# Designing a minibinder against a GrpB family protein

The target is a GrpB family protein from Kineococcus.

Target sequence: MTLGLGDGEVELVPHSAAWATAGRIEGDRLRVALRRWTRRVEHVGSTSVPGLPAKPVIDLCVGVAELRAADEMVEVMASLGYDYPGDVGIPDDRVFGREPGWRTHLVHVVVEGGPAWRAYLGFRDALRSDAVLRDEYAALKHRLALDHVGDRFAYTQRKSEFVARALSGGASPDSAP

Starting binder: MKKLTKEERDRIEKIIERVYYEYPEKNDLEQIFKATLKEARSFNPDISPNAVEFLQYFMFFHF

Predicted starting complex, target first:
């Protein structure tokens, strides 16, 4: 199993059963290290959905009482190999990344029960429980990768549209957080 | 930790998009990053390389 995505190509790989183990291991590390701020660390994103092709990057969602907790975590997270750019203007989401230049993990610090928390867990749970939705998403990702070779920006935007539609319960792909 | 304003984020994201489409080798993300940071610092010299790198990564790789 290989984590990380380093060059500029959009790379979907077949789902690896090892991703669940990687997400659990890092989730456990974070729960221990961040216990002052959270009891809830969740494996999210496409690598948390069995059978779903994905980029080999593990997304973890950390639920906190207030977003400023991310500023308090900086030194602890750095000791775990994560860097933090500060609040870069992404709504409701403070992001730490591991392995600069070759990202293996992203940690999303969000308000537990807030809009980003519900979006991350809601989309994951929808894909885990609905094989038809999951297959539609996989097909969309493969189609977009073929249609947008070399246009990474358009590919990412179309996926976001699908996520938003899935969270709203729509019948076709839509945008997302 | 320094915070980007929404206006600064929007400007940086527009620069990333423009530079991506102007570069002959669209997959040379290091060169896109360098060009973006240089231009972003023309309106705010204190913009951190880390913030630009994260915004670029988010635009190209997230979801």
């Amino acid at each position: 199993m290989t984590l990380g995505l380093g060059d500029g190509e959009v790379e979907l790989v077949p789902h690896s059963a090892a991703w669940a183990t990687a997400g659990r291991i890092e989730g456990d590390r974070l729960r221990v290290a961040l216990r002052r701020w959270t009891r809830r660390v969740e494996h999210v994103g496409s690598t948390s959905v069995p059978g779903l092709p994905a980029k080999p990057v593990i997304d973890l969602c950390v639920g906190v009482a207030e977003l400023r907790a991310a500023d308090e975590m900086v030194e602890v997270m750095a000791s775990l190999g994560y860097d933090y750019p500060g609040d870069v203007g992404i709504p409701d989401d403070r992001v730490f990344g591991r392995e600069p230049g070759w990202r293996t993990h992203l940690v999303h610090v969000v308000v537990e029960g807030g809009p980003a928390w519900r979006a991350y867990l809601g989309f994951r749970d929808a894909l885990r429980s609905d094989a038809v939705l999951r297959d539609e998403y996989a097909a969309l990702k493969h189609r977009l990768a073929l249609d947008h070779v070399g246009d990474r920006f358009a590919y990412t935007q179309r996926k976001s549209e699908f996520v938003a539609r899935a969270l709203s319960g729509g019948a076709s792909p839509d945008s997302a957080p | 930790m320094k915070k980007l304003t929404k206006e600064e984020r929007d400007r940086i994201e527009k620069i990333i998009e423009r530079v991506y489409y102007e570069y002959p080798e669209k997959n040379d993300l290091e060169q896109i990053f360098k060009a973006t940071l240089k231009e972003a610092r023309s309106f705010n010299p204190d913009i951190s390389p880390n913030a630009v790198e994260f915004l670029q990564y988010f635009m190209f790789f997230h979801f």

All structures and changes in binding here are predictions, not measurements.

## The binder's third helix and its neighbours

Problem 1. If the binder edit Phe60→Lys were adopted, would it be worth keeping?

Solution. No, predicted binding declines. Phe60 lies against target Arg152 and Phe153, and the variant cannot be placed reliably. Lysine probably suffers from losing the ring and bringing positive charge near an arginine.

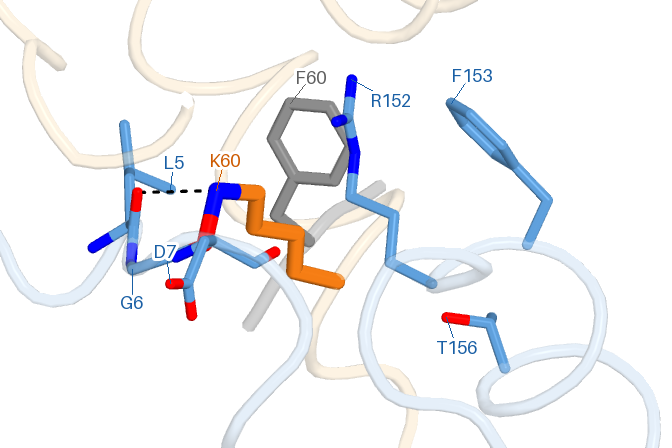
Phe60→Lys near target Arg152 and Phe153, with the old side chain gray, the new orange and target residues blue. In every panel, a dashed line is a polar contact in that particular model; the text goes by what most predictions agree on, which may be fewer bonds.

Problem 2. Would dropping Asn27→Gly/Asp46→Lys/Tyr57→Asn mean missing a better binder?

Solution. No, binding is expected to decline, and the pose becomes uncertain. Loop residue Asn27 touches target Gly8, while Asp46 has no steady partner. Tyr57 rests on target Arg103 and Leu106, so shrinking it is a plausible but unisolated cause.

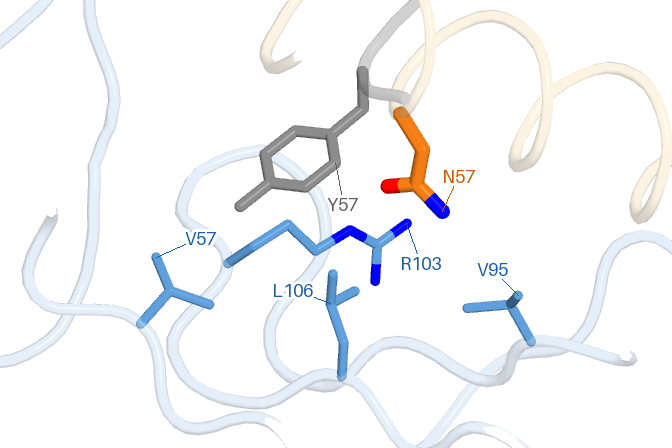
Tyr57→Asn, overlaid on the earlier pose, near target Arg103 and Leu106.

Problem 3. After Glu17→Leu/Lys26→Arg, how well does this binder bind?

Solution. Probably about as well as before. In the first helix, leucine meets target Phe153 just as glutamate does. Loop position 26 loses only a faint contact with target Gly150, and the salt bridge from binder Lys3 to target Asp87 disappears.

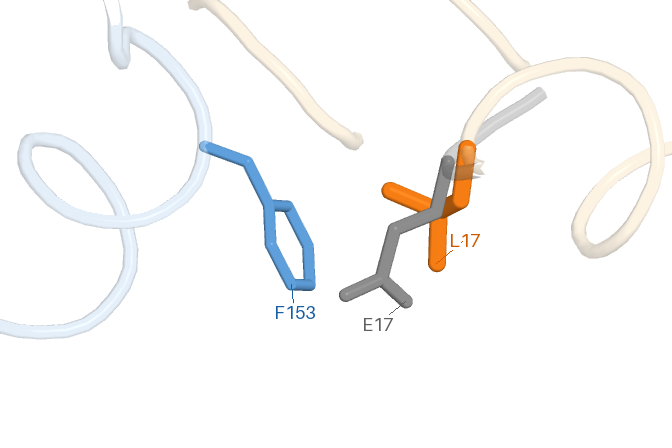
Glu17→Leu beside target Phe153.

Problem 4. Is the Tyr21→Lys/Ala51→Trp version a better binder than the running best?

Solution. No, it is predicted to be poorer, with no dependable pose. Tyr21 hydrogen-bonds to target Asp151 and contacts Phe153, while Ala51 grazes target Pro85 and Val88. Tryptophan may be too bulky there, though either edit could be responsible.

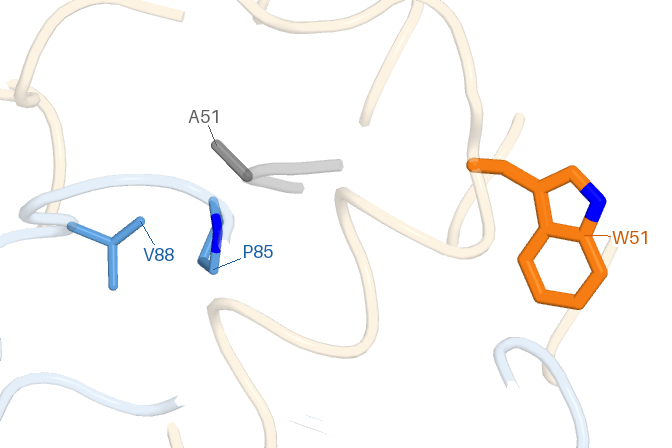
Ala51→Trp, overlaid on the earlier pose, near target Pro85 and Val88.

Problem 5. Would Tyr21→Met/Phe54→His be worth adopting?

Solution. No, computed binding declines and the placement is unclear. Methionine cannot make Tyr21's hydrogen bond to target Asp151. Phe54 covers target Pro85, Val95, Phe96, Gly97 and Arg103, a largely nonpolar patch that may suit histidine poorly.

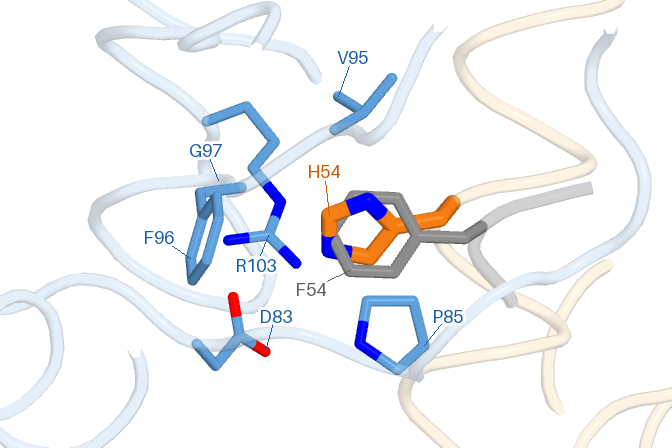
Phe54→His near target Pro85, Val95, Phe96 and Arg103.

Problem 6. Would leaving out Phe58→Tyr/Phe63→Tyr mean missing a better binder?

Solution. No, modelled binding is about the same. Position 58 keeps target Ile90 but loses Val95. The terminal ring at 63 leaves target Tyr120 and Val163 for Lys159, retaining its backbone hydrogen bond there.

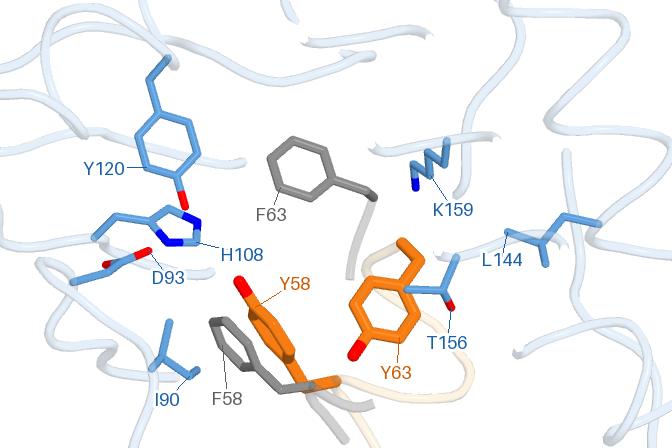
Phe58→Tyr/Phe63→Tyr among target Ile90, Tyr120 and Lys159.

## The first two helices and the strand-facing surface

Problem 7. How well does the binder bind after Glu17→Ile/Leu29→Tyr?

Solution. Probably better, and this becomes the running best. Ile17 keeps the contact with target Phe153. In the second helix, Leu29 only brushes target Asp7 and Gly8, whereas the larger tyrosine settles against Gly8 and Val10. Binder Met59, His62 and Phe63 also gain backbone hydrogen bonds to target Thr156, Lys159 and Tyr137, respectively. Neither edit can be credited alone.

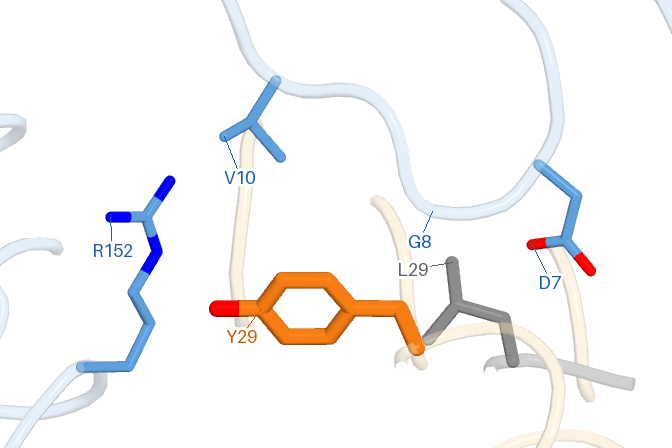
Leu29→Tyr near target Asp7, Gly8 and Val10.

Problem 8. Does Phe58→Tyr alone make a better binder than the running best?

Solution. No, the prediction is poorer and the pose unreliable. Phe58 sits against target Ile90, Val95 and His108, where a hydroxyl may be awkward to bury. Step 6 tolerates this edit alongside another, so its cost seems to depend on context.

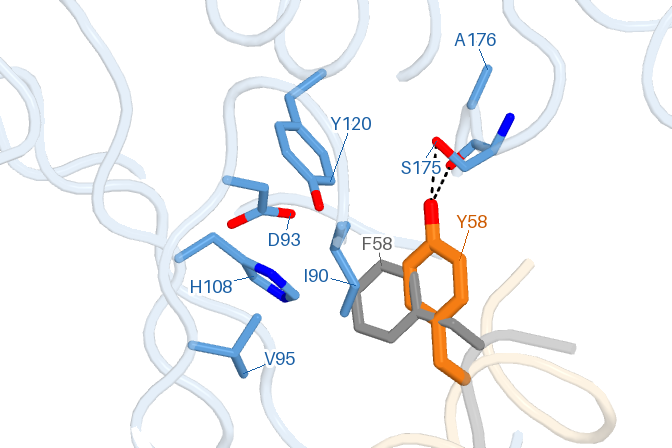
Phe58→Tyr near target Ile90, Val95 and His108.

Problem 9. If Glu53→Lys/Phe60→Tyr were adopted, would it be worth keeping?

Solution. No, predicted binding declines. Lys53 gives up a salt bridge with target Arg103 and meets Trp102 instead. Tyr60 only skims target Val10 and Arg152, losing phenylalanine's close fit against Arg152 and Phe153. The binder shifts, suggesting that at least one original residue helps position it.

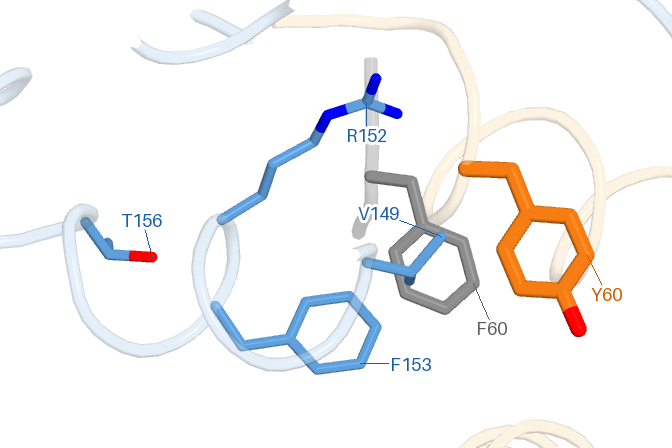
Phe60→Tyr near target Arg152 and Phe153.

Problem 10. Would skipping Arg9→Glu/Tyr20→Arg mean missing a better binder?

Solution. No, binding is expected to fall sharply, and no trustworthy pose emerges. In the first helix, Arg9 touches target Gly89, and Tyr20 lies against target Gly150, Arg152 and Phe153. Both new charges could meet repulsion: Glu9 near target Asp87, and Arg20 near target Arg152.

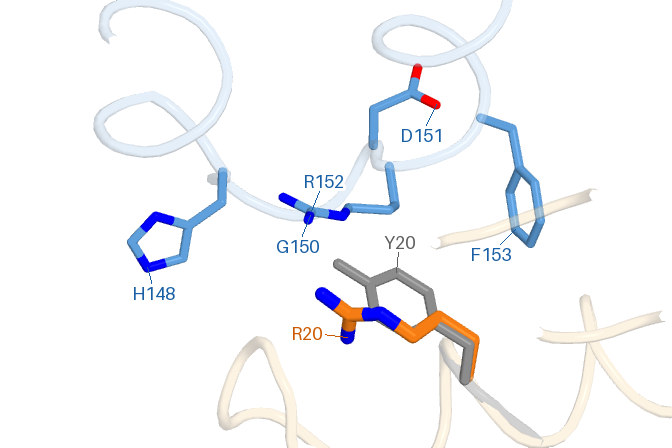
Tyr20→Arg, overlaid on the earlier pose, near target Arg152 and Phe153.

Problem 11. After Phe58→Ala, how well does this binder bind?

Solution. Probably far less well, and its placement becomes doubtful. A methyl group cannot cover target Ile90, Val95 and His108 as the ring does. This lone edit suggests that Phe58 is a hydrophobic anchor.

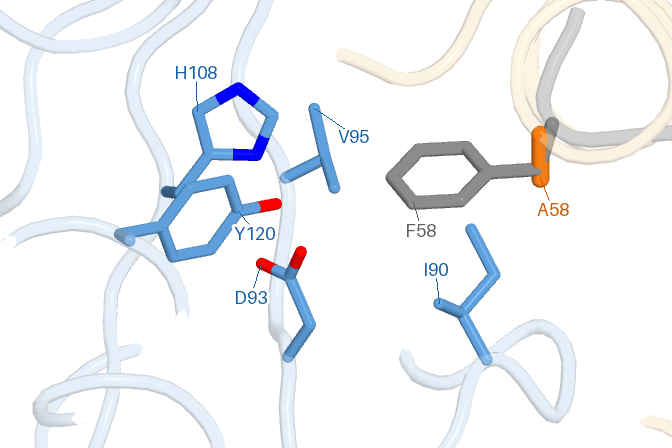
Phe58→Ala near target Ile90, Val95 and His108.

## The binder's C-terminal end and nearby contacts

Problem 12. Is the Phe61→Asp version better than the running best?

Solution. Yes, it is the better binder in the prediction and is carried forward. At the end of the third helix, a ring touching target Val10 and Arg152 gives way to a salt bridge with target Lys55. Binder Leu55 and Tyr57 also gain contacts with target Ile90 and His108, respectively. Charge pairing apparently serves this spot better than bulk.

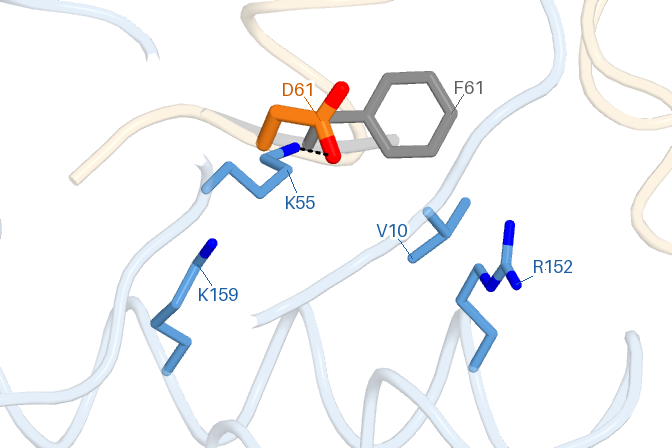
Phe61→Asp near target Val10, Lys55 and Arg152.

Problem 13. Would Leu4→Thr/Phe63→Asp be worth adopting?

Solution. No, computed binding declines. Thr4 preserves leucine's contacts with target Asp87 and Val88. Asp63 abandons the pocket of target Ala119, Tyr120, Phe123 and Val163, hydrogen-bonding to Ser46 and Tyr137 but approaching the like-charged Asp59. Lost hydrophobic contact and repulsion are the likelier explanation.

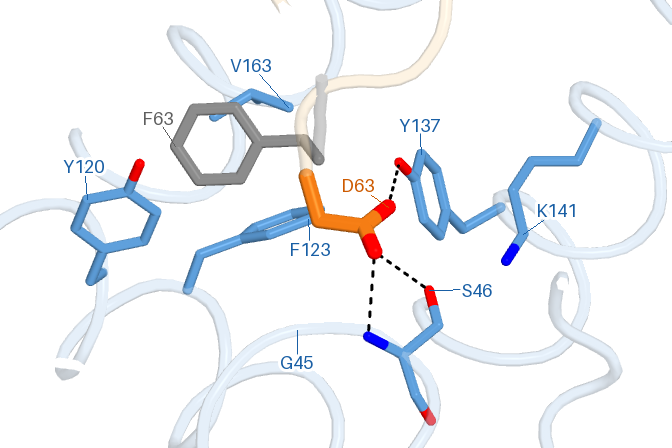
Phe63→Asp near target Ser46, Tyr120, Phe123 and Tyr137.

Problem 14. Would dropping Ser48→Asp/Phe58→Trp mean missing a better binder?

Solution. No, modelled binding is much weaker. Loop position 48 still only grazes target Pro85. Trp58 keeps target Ile90 but loses Asp93 and Val95, and binder Leu4 loses its backbone hydrogen bond to target Asp87. The larger ring may fit badly, though the added charge could contribute.

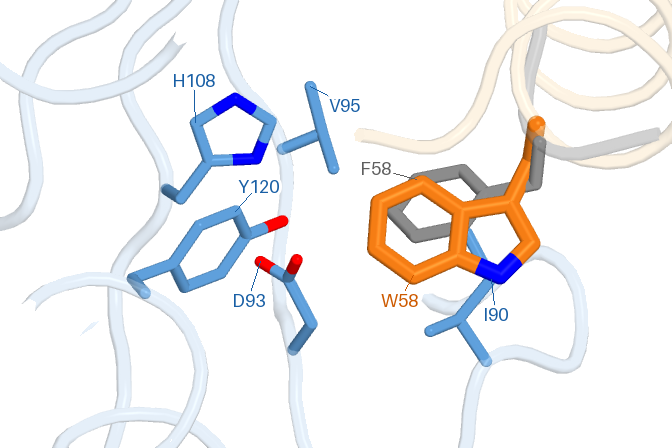
Phe58→Trp near target Ile90, Asp93 and Val95.

Problem 15. How well does the binder bind after Tyr21→Asn/Met59→Leu?

Solution. Probably better, so the pair joins the running best. Asn21 trades tyrosine's contacts with target Val149, Gly150 and Phe153 for light brushes along the same loop. Leu59 rests on target Phe153 and makes a backbone hydrogen bond to Thr156, both of which Met59 scarcely reaches. That closer fit may outweigh the lost ring, but the edits are not separated.

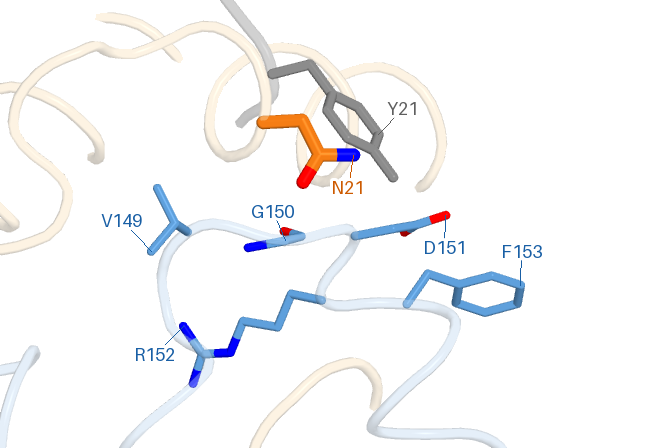
Tyr21→Asn near target Gly150, Asp151, Arg152 and Phe153.

## The target's Asp83–Ile90 loop and the terminal pocket

Problem 16. Does Tyr20→Glu/Asn50→Phe/Phe63→Tyr give a better binder than the running best?

Solution. No, it is predicted to be far poorer. Glu20 gains a salt bridge with target Arg152 but loses a hydrogen bond to His148's backbone, while Tyr63 stays in the terminal pocket. Phe50 surrenders a hydrogen bond to target Asp83 and spreads over Pro85, Phe96 and Arg103, which binder Phe54 loses as the pose shifts. The two rings may compete for one patch.

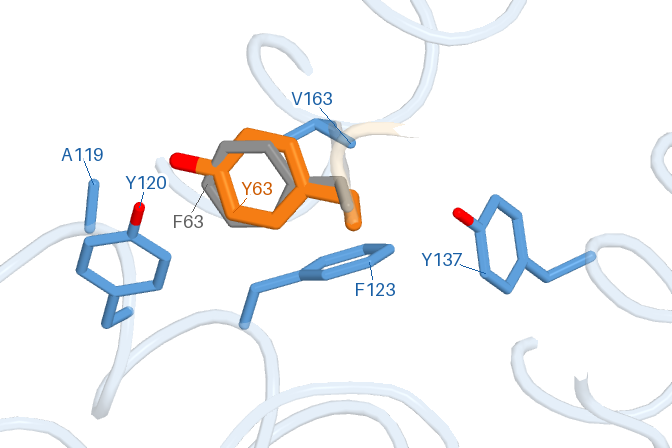
Phe63→Tyr among target Ala119, Tyr120, Phe123, Tyr137 and Val163.

Problem 17. If Phe54→Tyr/Phe58→Gln were adopted, would it be worth keeping?

Solution. No, expected binding drops steeply and the pose is unresolved. Phe54 covers target Pro85, Val95 and Phe96, and Phe58 covers target Ile90 and Val95. Both edits add polarity against this greasy surface, probably making it costlier to bury.

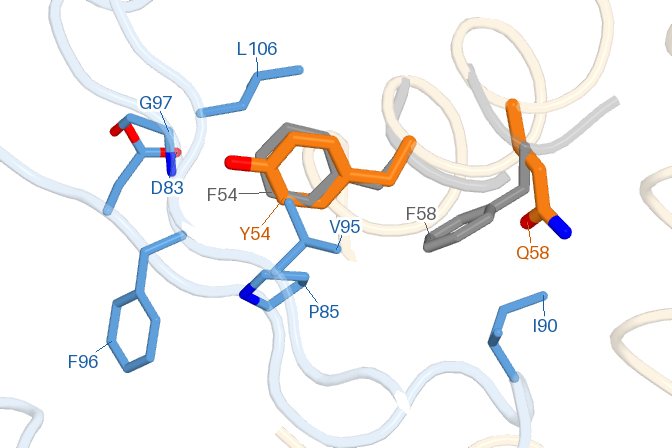
Phe54→Tyr/Phe58→Gln, overlaid on the earlier pose, near target Pro85, Ile90, Val95 and Phe96.

Problem 18. Would passing over Lys2→Leu/Asn27→Gly/Phe63→Tyr mean missing a better binder?

Solution. Yes, it is predicted to bind better and becomes the running best. Lys2 hardly reaches target Asp87, whereas Leu2 lies against Pro85 and pairs its backbone with those of Pro85 and Asp87. Gly27 sheds a faint contact with target Glu9, and Tyr63 keeps phenylalanine's pocket contacts. The N-terminal pairing is a plausible, unisolated source of the gain.

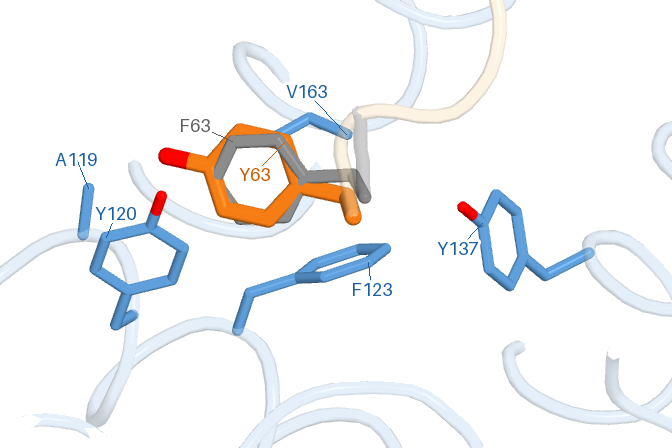
Phe63→Tyr beside target Ala119, Tyr120, Phe123, Tyr137 and Val163.

Problem 19. After Arg9→Phe/Asn50→Phe, how well does this binder bind?

Solution. Probably far less well, so the running best stands. Phe9 cannot make arginine's hydrogen bond to the backbone of target Gly89. Phe50 again exchanges the bond to target Asp83 for broader contact, and binder Leu2 loses its hold on target Pro85. As in step 16, the added surface does not appear to repay the disruption.

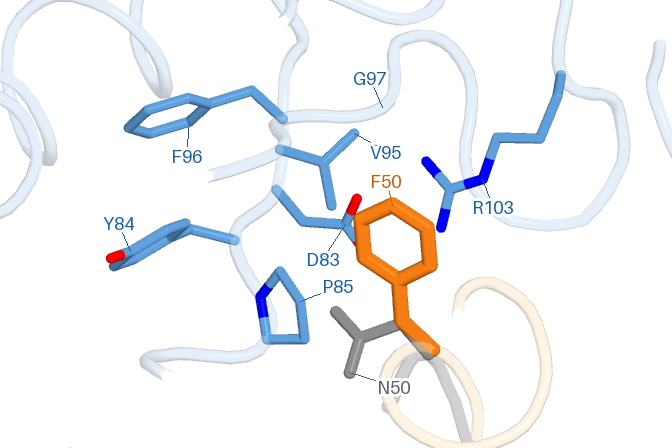
Asn50→Phe near target Asp83, Pro85, Phe96 and Arg103.

## What the target wants

The best design overall comes from step 18 and carries Lys2→Leu/Glu17→Ile/Tyr21→Asn/Asn27→Gly/Leu29→Tyr/Met59→Leu/Phe61→Asp/Phe63→Tyr. It is predicted to bind far better than the starting binder, with a confidently modelled interface.

Final sequence: MLKLTKEERDRIEKIIIRVYNEYPEKGDYEQIFKATLKEARSFNPDISPNAVEFLQYFLFDHY

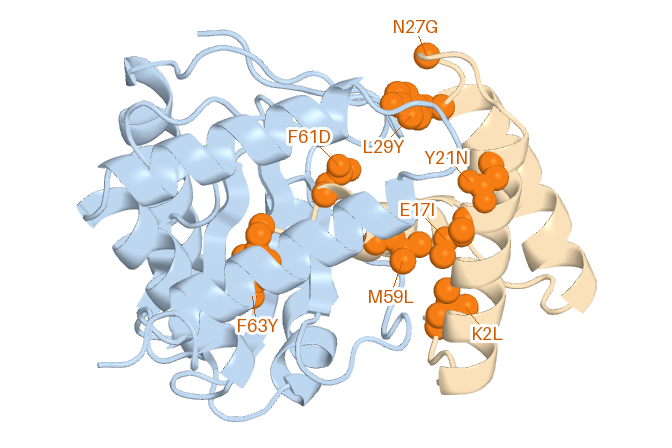
The final complex, with the target pale blue, the binder pale orange and side chains that differ from the start as orange spheres.

The predictions favor phenylalanine at binder positions 54 and 58, over the nonpolar surface around target Val95, and at 60, against target Arg152. They also favor an acid at 61 for target Lys55 and an aromatic ring at 63 for the pocket around target Tyr120 and Phe123.

With less certainty, since the edits come in groups, they favor Leu2 and Tyr29 against target loops, and Ile17 and Leu59 near target Phe153. They also support keeping binder Tyr20 and Tyr57, along with the polar links from binder Arg9, Asn50 and Glu53 to target Gly89, Asp83 and Arg103, respectively.

The predictions argue against resizing the ring at binder position 58, adding polarity at 54 or 58, placing lysine at 60 or an acid at 63, and crowding Phe54 with a bulky residue at 50.